Student: An arginine on a target loop meets two acidic side chains and an aromatic ring from the starting binder. The target is immunity protein Imm1 from Actinopolyspora, possibly one domain of it: MTIRAKHFEFEPDSTVTKNLHESTLATGSDVETFLARLLDPNANEAILTHESRPTKQHPLTGRTPPDHSLRIAVAGGYGYAEYTGPGHWCQAVGDPASPEYHTSRSETMRAGNGLSFPTLTRLVTEFLETGELPQLVTWREQADPSVTHPS

The starting minibinder has 73 residues: MSEAERREEAELEREYERLVAKLTELEARIRHSEEYARELRELQREARGNAYIAHLADDLFERLNALINRLAQ

The predicted pose of the binder on its target:
């Protein structure tokens, strides 16, 4: 089972030029190495997809996107995670002191949702192992914040 | 890449940013109407909470970035 990950990195000494990097994560060690790479200040948030999940051909683009994504941002000493999939659009609940973070794609990671780096690592490792919404943390639905998982 | 092409691409990027800002402003103004608030939330939830739509937006973002990089050369 593998994760496909993609993220942008700015070129050194540039605030404009950034390049897309693609990675395949097959082991917990690969997860650790990849997440450590996101600590680089030039690295932007990552989009992770699990290769075991269904895909659907999009008629306009010819692309076959999977039915889900796990979005990861590392900022300010915190790790943020957002999952979108069947029946879910949710963010991991974390340290109440963690700040709001805006990704390079103009997505908002809400205040209070920042995880420790070790917890983020375990979360992504569970995702590698299961291909499903990780149960390690509480998730808050973004469409209705009174709804959380797991309970 | 000519200097004229670089100026054109920079102008397009600024126009895109202006359009995004304008749409954000319009959404805020619409939120003052309770008649539209529920429908807007439903549409936003479908767009933000649908992985297939999100991947399409990611693909577009990636294509725009590649174009910007080419024109910066």
């Amino acid at each position: 089972m593998t994760i496909r990950a993609k993220h942008f990195e700015f070129e050194p000494d540039s605030t404009v030029t950034k390049n897309l990097h693609e990675s395949t994560l097959a082991t917990g060690s690969d997860v650790e190495t990849f997440l450590a790479r996101l600590l680089d200040p030039n690295a932007n948030e990552a989009i992770l997809t699990h290769e075991s999940r269904p895909t659907k051909q999009h008629p306009l683009t010819g692309r076959t996107p999977p039915d889900h994504s796990l979005r990861i941002a590392v900022a300010g000493g915190y790790g943020y995670a957002e999952y979108t999939g069947p029946g879910h659009w949710c963010q991991a609940v974390g340290d109440p002191a963690s700040p709001e973070y805006h990704t390079s794609r103009s997505e908002t990671m809400r205040a209070g949702n920042g995880l420790s780096f070790p917890t983020l690592t375990r979360l992504v490792t569970e995702f590698l192992e299961t291909g499903e919404l990780p149960q390690l943390v509480t998730w808050r639905e973004q469409a209705d914040p009174s709804v959380t998982h797991p309970s | 890449m000519s200097e004229a092409e670089r100026r054109e691409e920079a102008e397009l990027e600024r126009e895109y940013e202006r359009l995004v800002a304008k749409l954000t402003e319009l959404e805020a103004r619409i939120r003052h109407s309770e008649e539209y608030a529920r429908e807007l939330r439903e549409l936003q939830r479908e767009a933000r909470g649908n992985a297939y739509i999100a991947h399409l937006a990611d693909d577009l973002f990636e294509r725009l970035n590649a174009l910007i990089n080419r024109l910066a050369q």

Tutor: That arginine is Arg105, and the binder's third helix makes most of the contacts. Every structure and binding effect here is computed, not measured. Mutations are always in the binder, the partners they touch are in the target, and each candidate is compared with the working design, the best so far.

Student: Take G49L, F61L and N65I. Gly49 grazes Thr84 and Trp89, Phe61 rests on Phe8 and Arg105, and Asn65 contacts Phe8 and hydrogen-bonds to Lys18's backbone.

Tutor: The set is predicted to be very damaging, leaving no reliable pose. Isoleucine's side chain cannot hydrogen-bond, which may contribute.

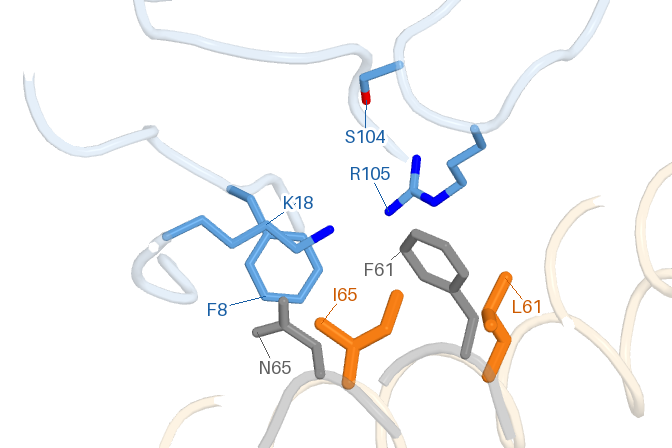
N65I and F61L near target Phe8, Lys18 and Arg105, with old side chains gray, new ones orange and target residues blue. The close-ups each come from a single predicted structure, whose polar contacts are dashed; only those that persist from model to model count as bonds in the text.

Student: What about A51G with F61M? Ala51 lies against Asp67 and His68, Phe61 against Phe8 and Arg105.

Tutor: That pair is predicted to be damaging, and its placement is uncertain. Glycine may loosen the helix, though methionine could share the blame.

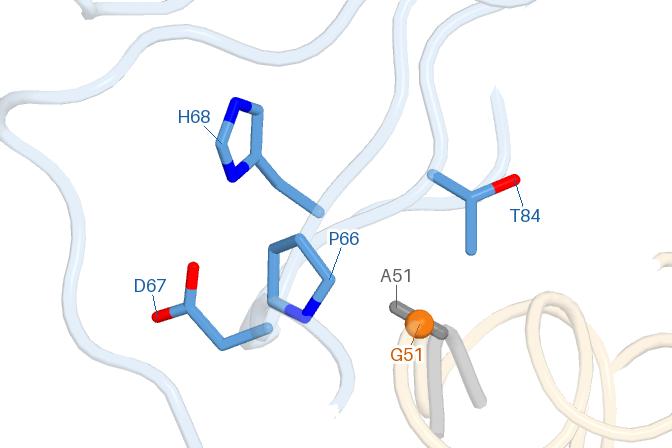
A51G near target Asp67 and His68.

Student: And E8R, H55F and F61Q? Glu8 has no steady partner, His55 covers Pro65 and Pro66 and hydrogen-bonds to His68's backbone, and Phe61 is as before.

Tutor: Together they are predicted to be advantageous, and all enter the working design. Phe55 gives up the hydrogen bond but keeps both prolines, natural partners for an aromatic ring. Gln61 only brushes Phe8, and Arg8 has no steady contact. The credit cannot be divided.

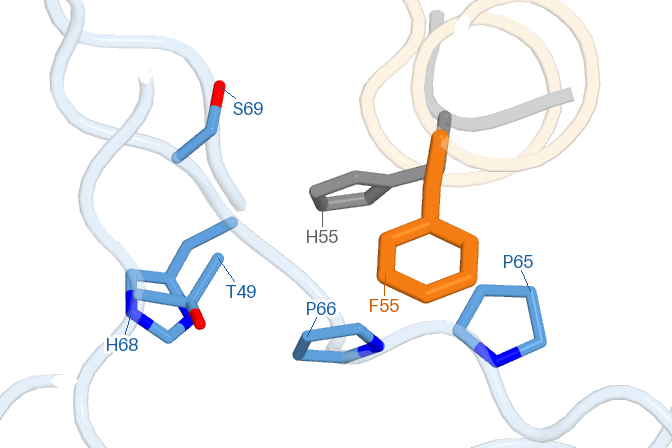
H55F near target Pro65, Pro66 and His68.

Student: Consider A51Y, F55W and R63Y. Ala51 now touches His68 and Thr84, Phe55 the prolines, and binder Arg63 sits near the target's own Arg63.

Tutor: The prediction is strongly damaging. Tyr51 and Trp55 reach more target residues, but Tyr63 has no steady partner, and binder Tyr52 leaves Lys56. The larger rings may disturb neighboring packing.

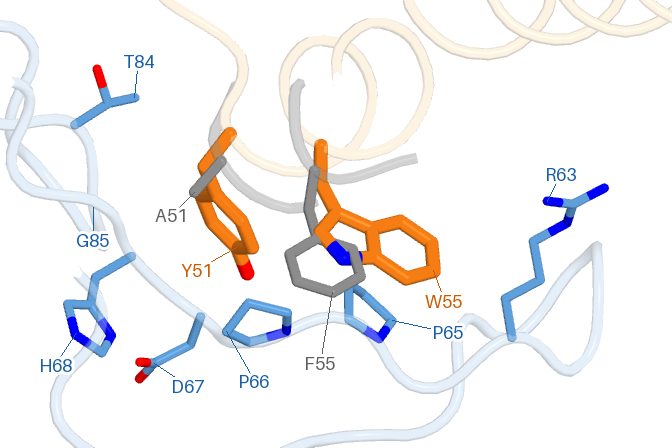
A51Y and F55W near target Arg63, Pro65, Pro66 and Thr84.

Student: How about R29A and Q44M? Arg29 has no lasting contact, and Gln44 skims Arg105.

Tutor: They are predicted to be damaging. Neither new residue holds the target, and binder Leu56 loses Pro65, but the cause is unclear.

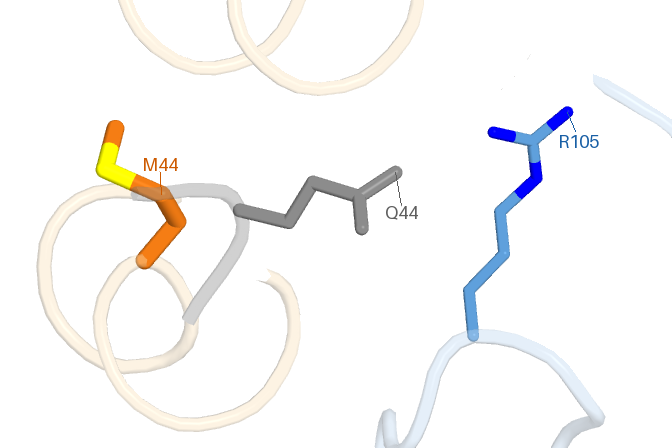
Q44M near target Arg105.

Student: What does I30N do? Ile30, in a loop, has no steady target contact.

Tutor: It is predicted to be severely damaging, with no dependable pose. Perhaps the hydrophobic side chain supports the binder's own fold.

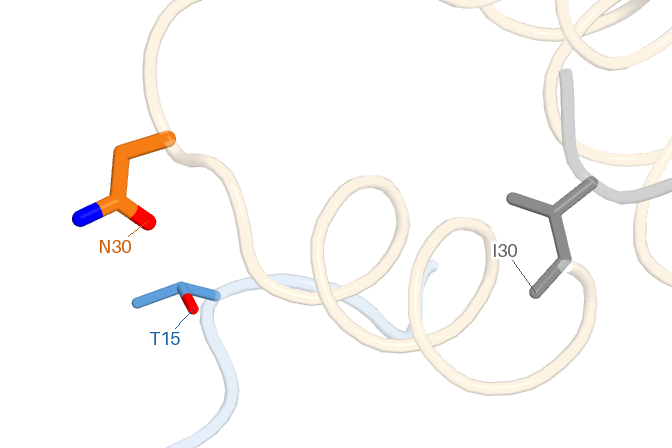
I30N overlaid on the earlier pose, near target Thr15.

Student: And I30N with G49S and N65D? Gly49 lightly touches Thr84 and Trp89, and Asn65 holds Phe8 and Lys18.

Tutor: Again the prediction is very damaging and the placement uncertain. I30N does that alone, so we learn little about the others.

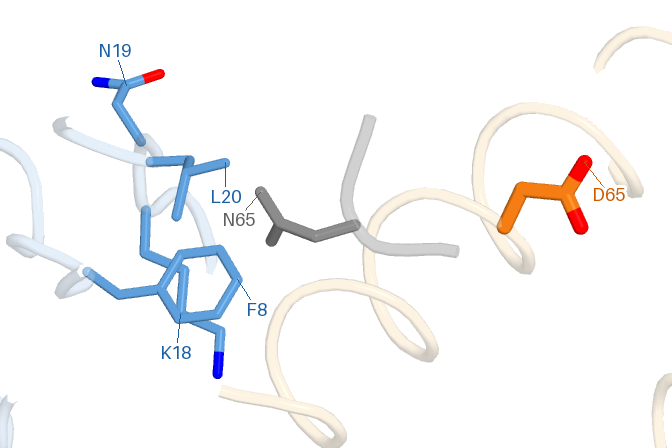
N65D overlaid on the earlier pose, near target Phe8 and Lys18.

Student: Take A51D, where alanine meets His68 and Thr84.

Tutor: This is predicted to be highly damaging, and no convincing complex forms. The spot probably suits a small nonpolar group, and a carboxylate would lie near target Asp67.

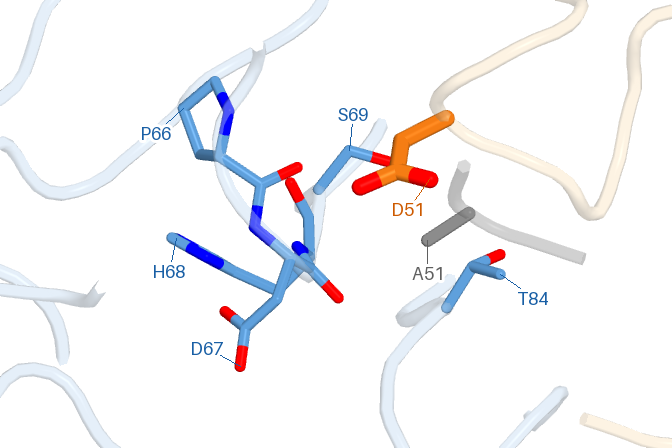
A51D near target Asp67, His68 and Thr84.

Student: What of A54S and E62D? Ala54 grazes Arg71, while Glu62 forms a salt bridge with Lys6 and touches Leu20.

Tutor: The pair is predicted to be advantageous, so both join the working design. Ser54 still just grazes Arg71. Asp62 keeps Leu20 and bridges both Lys6 and Arg105, and binder Asp58 gains a backbone hydrogen bond to Arg105. The shorter acid may fit better between these positive charges, though serine could contribute.

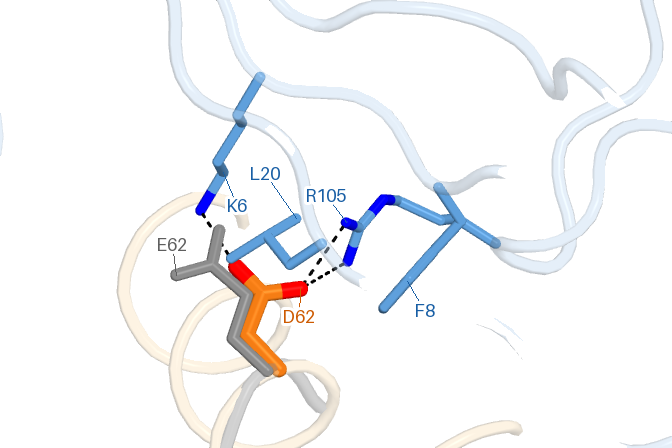
E62D near target Lys6, Leu20 and Arg105.

Student: Consider R41A, R48K and D59A. Arg41 brushes Ser106, Arg48 lies on Trp89 and pairs with Glu82 and Glu107, and Asp59 pairs with target Arg63.

Tutor: They are predicted to be very damaging, without a credible pose. Alanine cannot form a salt bridge, and lysine lacks arginine's flat, stackable tip. Either could matter.

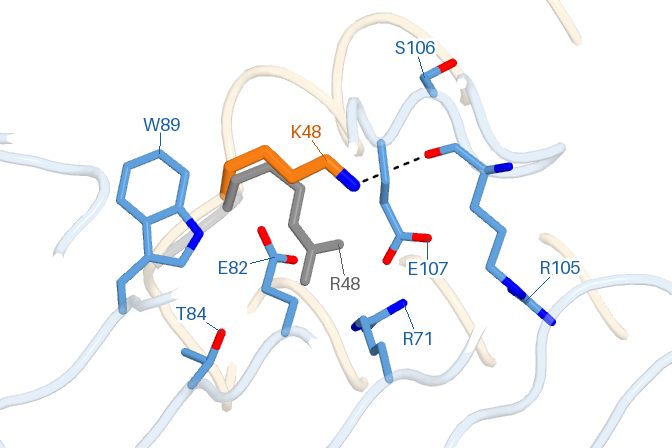
R48K near target Glu82, Trp89 and Glu107.

Student: And D59N, Q61F and D62E? Asp59 pairs with target Arg63, Gln61 now hydrogen-bonds to Arg105 and Ser104's backbone, and Asp62 bridges Lys6 and Arg105.

Tutor: The combination is predicted to be severely damaging, with no settled placement. Removing a charge and glutamine's hydrogen bonds together plausibly undermines the polar network.

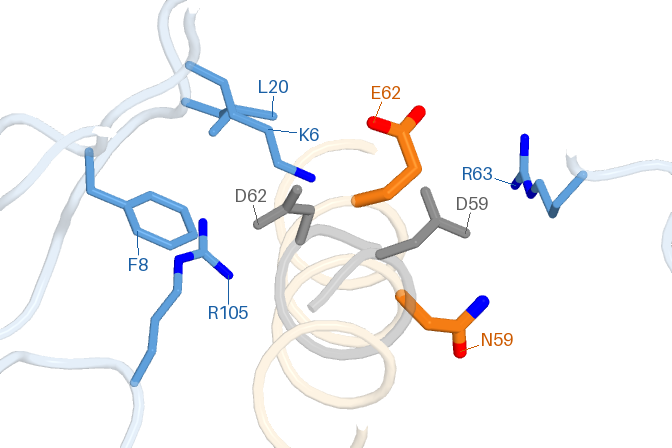
D62E and D59N overlaid on the earlier pose, near target Lys6, Arg63 and Arg105.

Student: What about Q44M alone, with Gln44 now resting on Arg105?

Tutor: It is predicted to be strongly damaging. Met44 keeps that contact, but binder Asp58 and Gln61 lose hydrogen bonds to Arg105 and Ser104 respectively. Methionine may unsettle this polar corner.

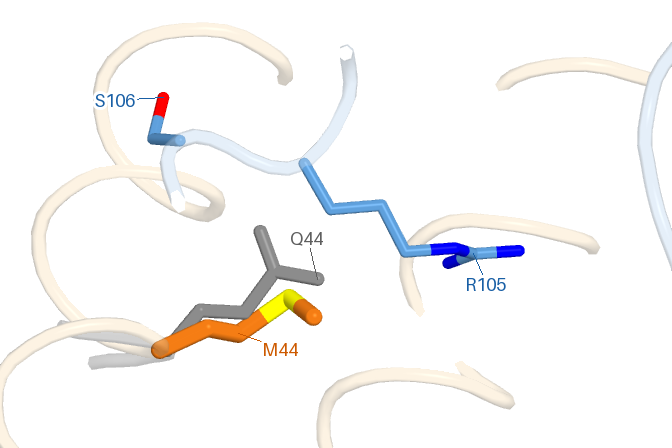
Q44M near target Arg105 and Ser106.

Student: How does R31E fare? Arg31 is a loop residue without a steady partner.

Tutor: It is predicted to be highly advantageous and stays in the working design. Glu31 has no steady partner either, but in the binder's first helix, Glu9 gains a salt bridge to Lys56, and Glu13 and Tyr16 settle against His58. The effect seems indirect, perhaps through how that helix sits.

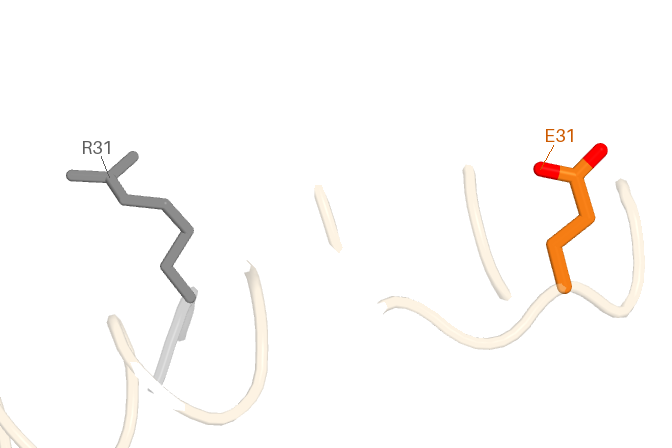
R31E, with the old binder overlaid on the new pose and no target residue close enough to draw.

Student: Take A51I and Y52F. Ala51 contacts His68 and Thr84, and Tyr52 contacts Lys56 and Pro65.

Tutor: These are predicted to be very damaging. The pose shifts, Ile51 only grazes Pro66, Phe52 only grazes target Arg63, and those new first-helix contacts vanish. Added bulk or the missing hydroxyl could be responsible.

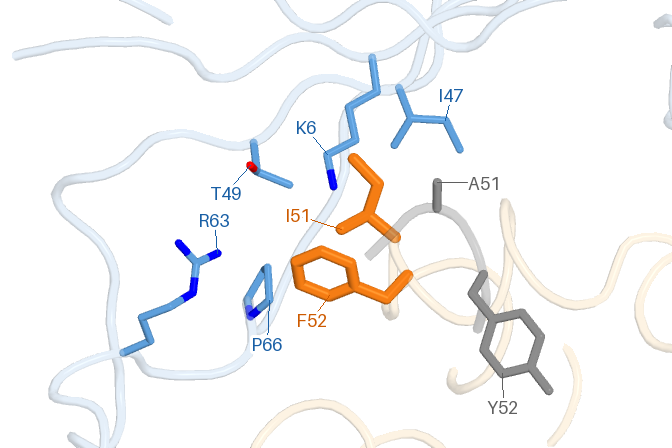
A51I and Y52F near target Arg63 and Pro66, with the old binder overlaid on the new pose.

Student: And Y16R, N50I and L56K? Tyr16 touches His58 and hydrogen-bonds to Thr61, Asn50 skims Thr84, and Leu56 nestles against target His58, Arg63 and Pro65.

Tutor: The prediction is heavily damaging, with no trustworthy pose. Two positive charges replace packing residues near a loop already carrying lysine and arginine, which may be unfavorable.

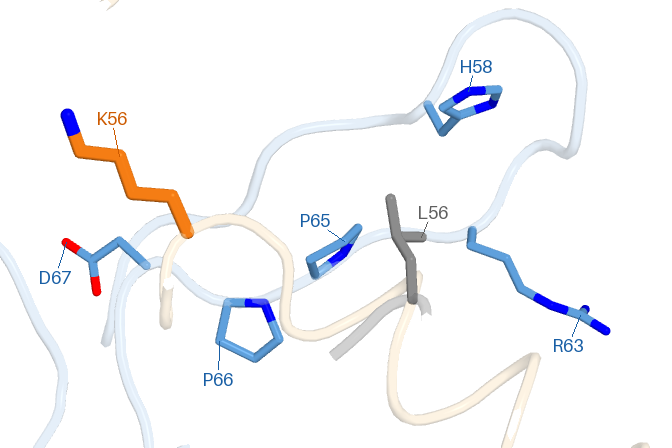
L56K overlaid on the earlier pose, near target His58, Arg63 and Pro65.

Student: What does R63Q do? Binder Arg63 still faces the like charge of target Arg63.

Tutor: It is predicted to be very damaging. Gln63 makes only glancing contact with that arginine, and binder Ala51 loses Thr84. Removing the apparent repulsion does not help, and the contacts do not explain why.

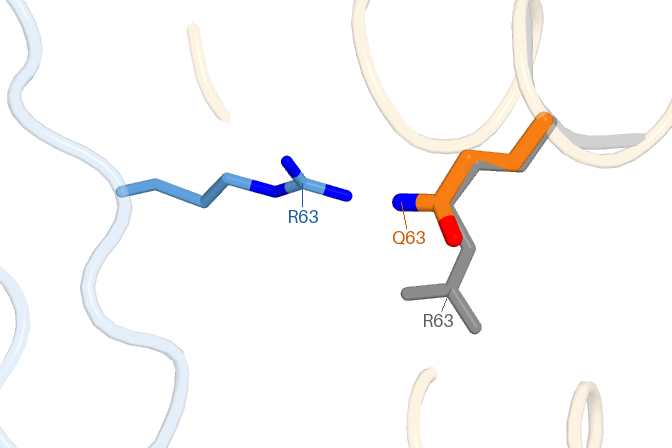
R63Q near target Arg63.

Student: Consider A51Y, R63E and N69T. Ala51 and Arg63 are as before, and Asn69 hydrogen-bonds to Asn19 and Lys18's backbone.

Tutor: This set is predicted to be strongly damaging. Glu63 pairs with target Arg63 and Tyr51 spreads as far as Pro86, but Thr69 loses Asn19. Binder Gln61 loses its hydrogen bonds and Glu9 its salt bridge, which may outweigh the gains.

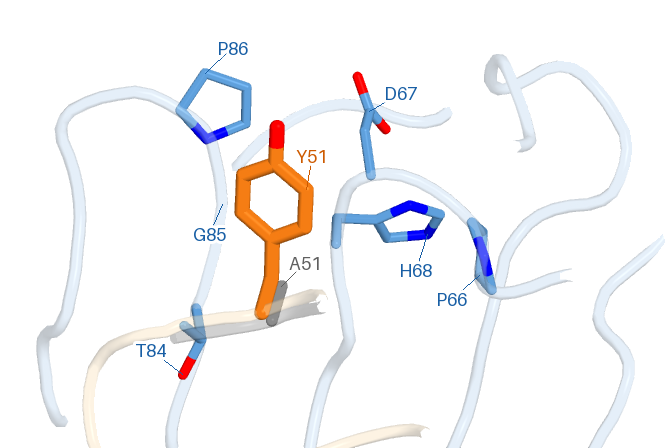
A51Y near target His68, Thr84 and Pro86.

Student: What about D58E? Asp58 rests on Ile47 and forms salt bridges with Arg71 and Arg105.

Tutor: The mutation is predicted to be severely damaging. Glu58 keeps both bridges but loses the backbone hydrogen bond to Arg105, and binder Gln61 lets go of Ser104 and Arg105. One extra methylene apparently upsets the geometry.

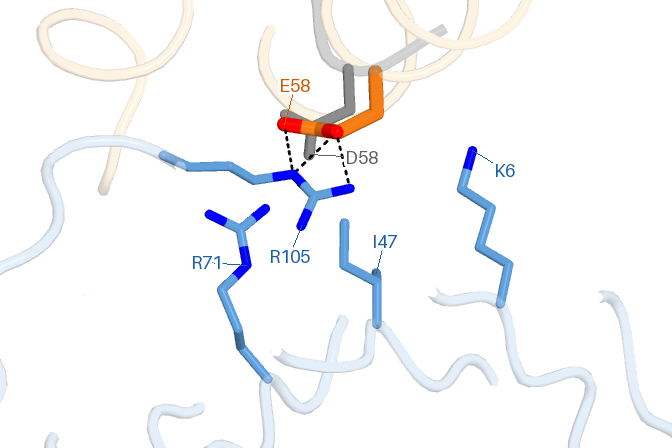
D58E near target Ile47, Arg71 and Arg105.

Student: And L12F, D62R and N65D? Leu12 has no steady contact, Asp62 bridges Lys6 and Arg105, and Asn65 holds Phe8 and Lys18.

Tutor: They are predicted to be very damaging, and the pose becomes unreliable. An arginine between two positive target residues is a likely cause, though it is not isolated.

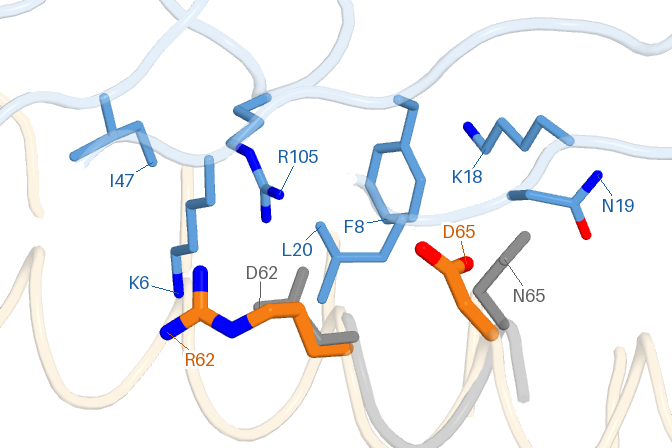
D62R and N65D overlaid on the earlier pose, near target Lys6, Lys18 and Arg105.

Student: Which design comes out best?

Tutor: The one carrying E8R, R31E, A54S, H55F, F61Q and E62D, predicted to bind far better than the start, with a confidently modelled interface: MSEAERRREAELEREYERLVAKLTELEARIEHSEEYARELRELQREARGNAYISFLADDLQDRLNALINRLAQ

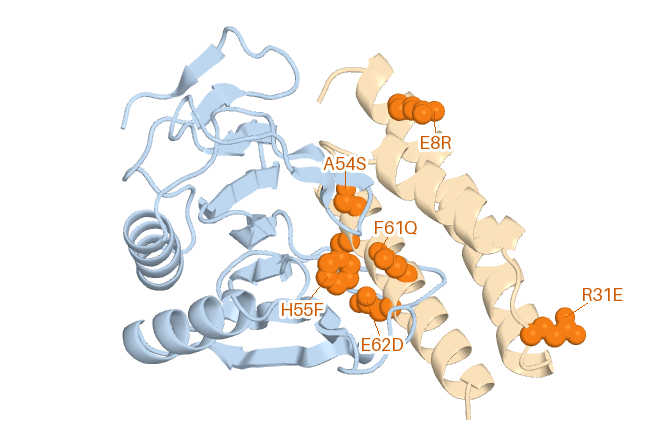
The whole final complex, with the target pale blue, the binder pale orange and side chains that differ from the start as orange spheres.

Student: So what does this target want from a binder?

Tutor: The predictions favor short acids at binder positions 58 and 62, facing target Lys6, Arg71 and Arg105, with glutamine at 61 hydrogen-bonding alongside. Binder Asp59 pairs with target Arg63, and binder Arg48 meets Glu82 and Trp89. Along the target loop from Lys56 to Pro66, they favor aromatic or hydrophobic packing from binder Tyr16, Tyr52, Phe55 and Leu56, supported by first-helix glutamates. Binder Asn65 and Asn69 hold the backbone of target Lys18. Many of these preferences rest on combined mutations, so they are tentative.

Keep binder Ala51 small and uncharged, and avoid lengthening Asp58, putting methionine at 44 or replacing Arg63 just to relieve repulsion. Even without steady target contacts, the binder's loop matters in these predictions, which favor isoleucine at 30 and glutamate at 31.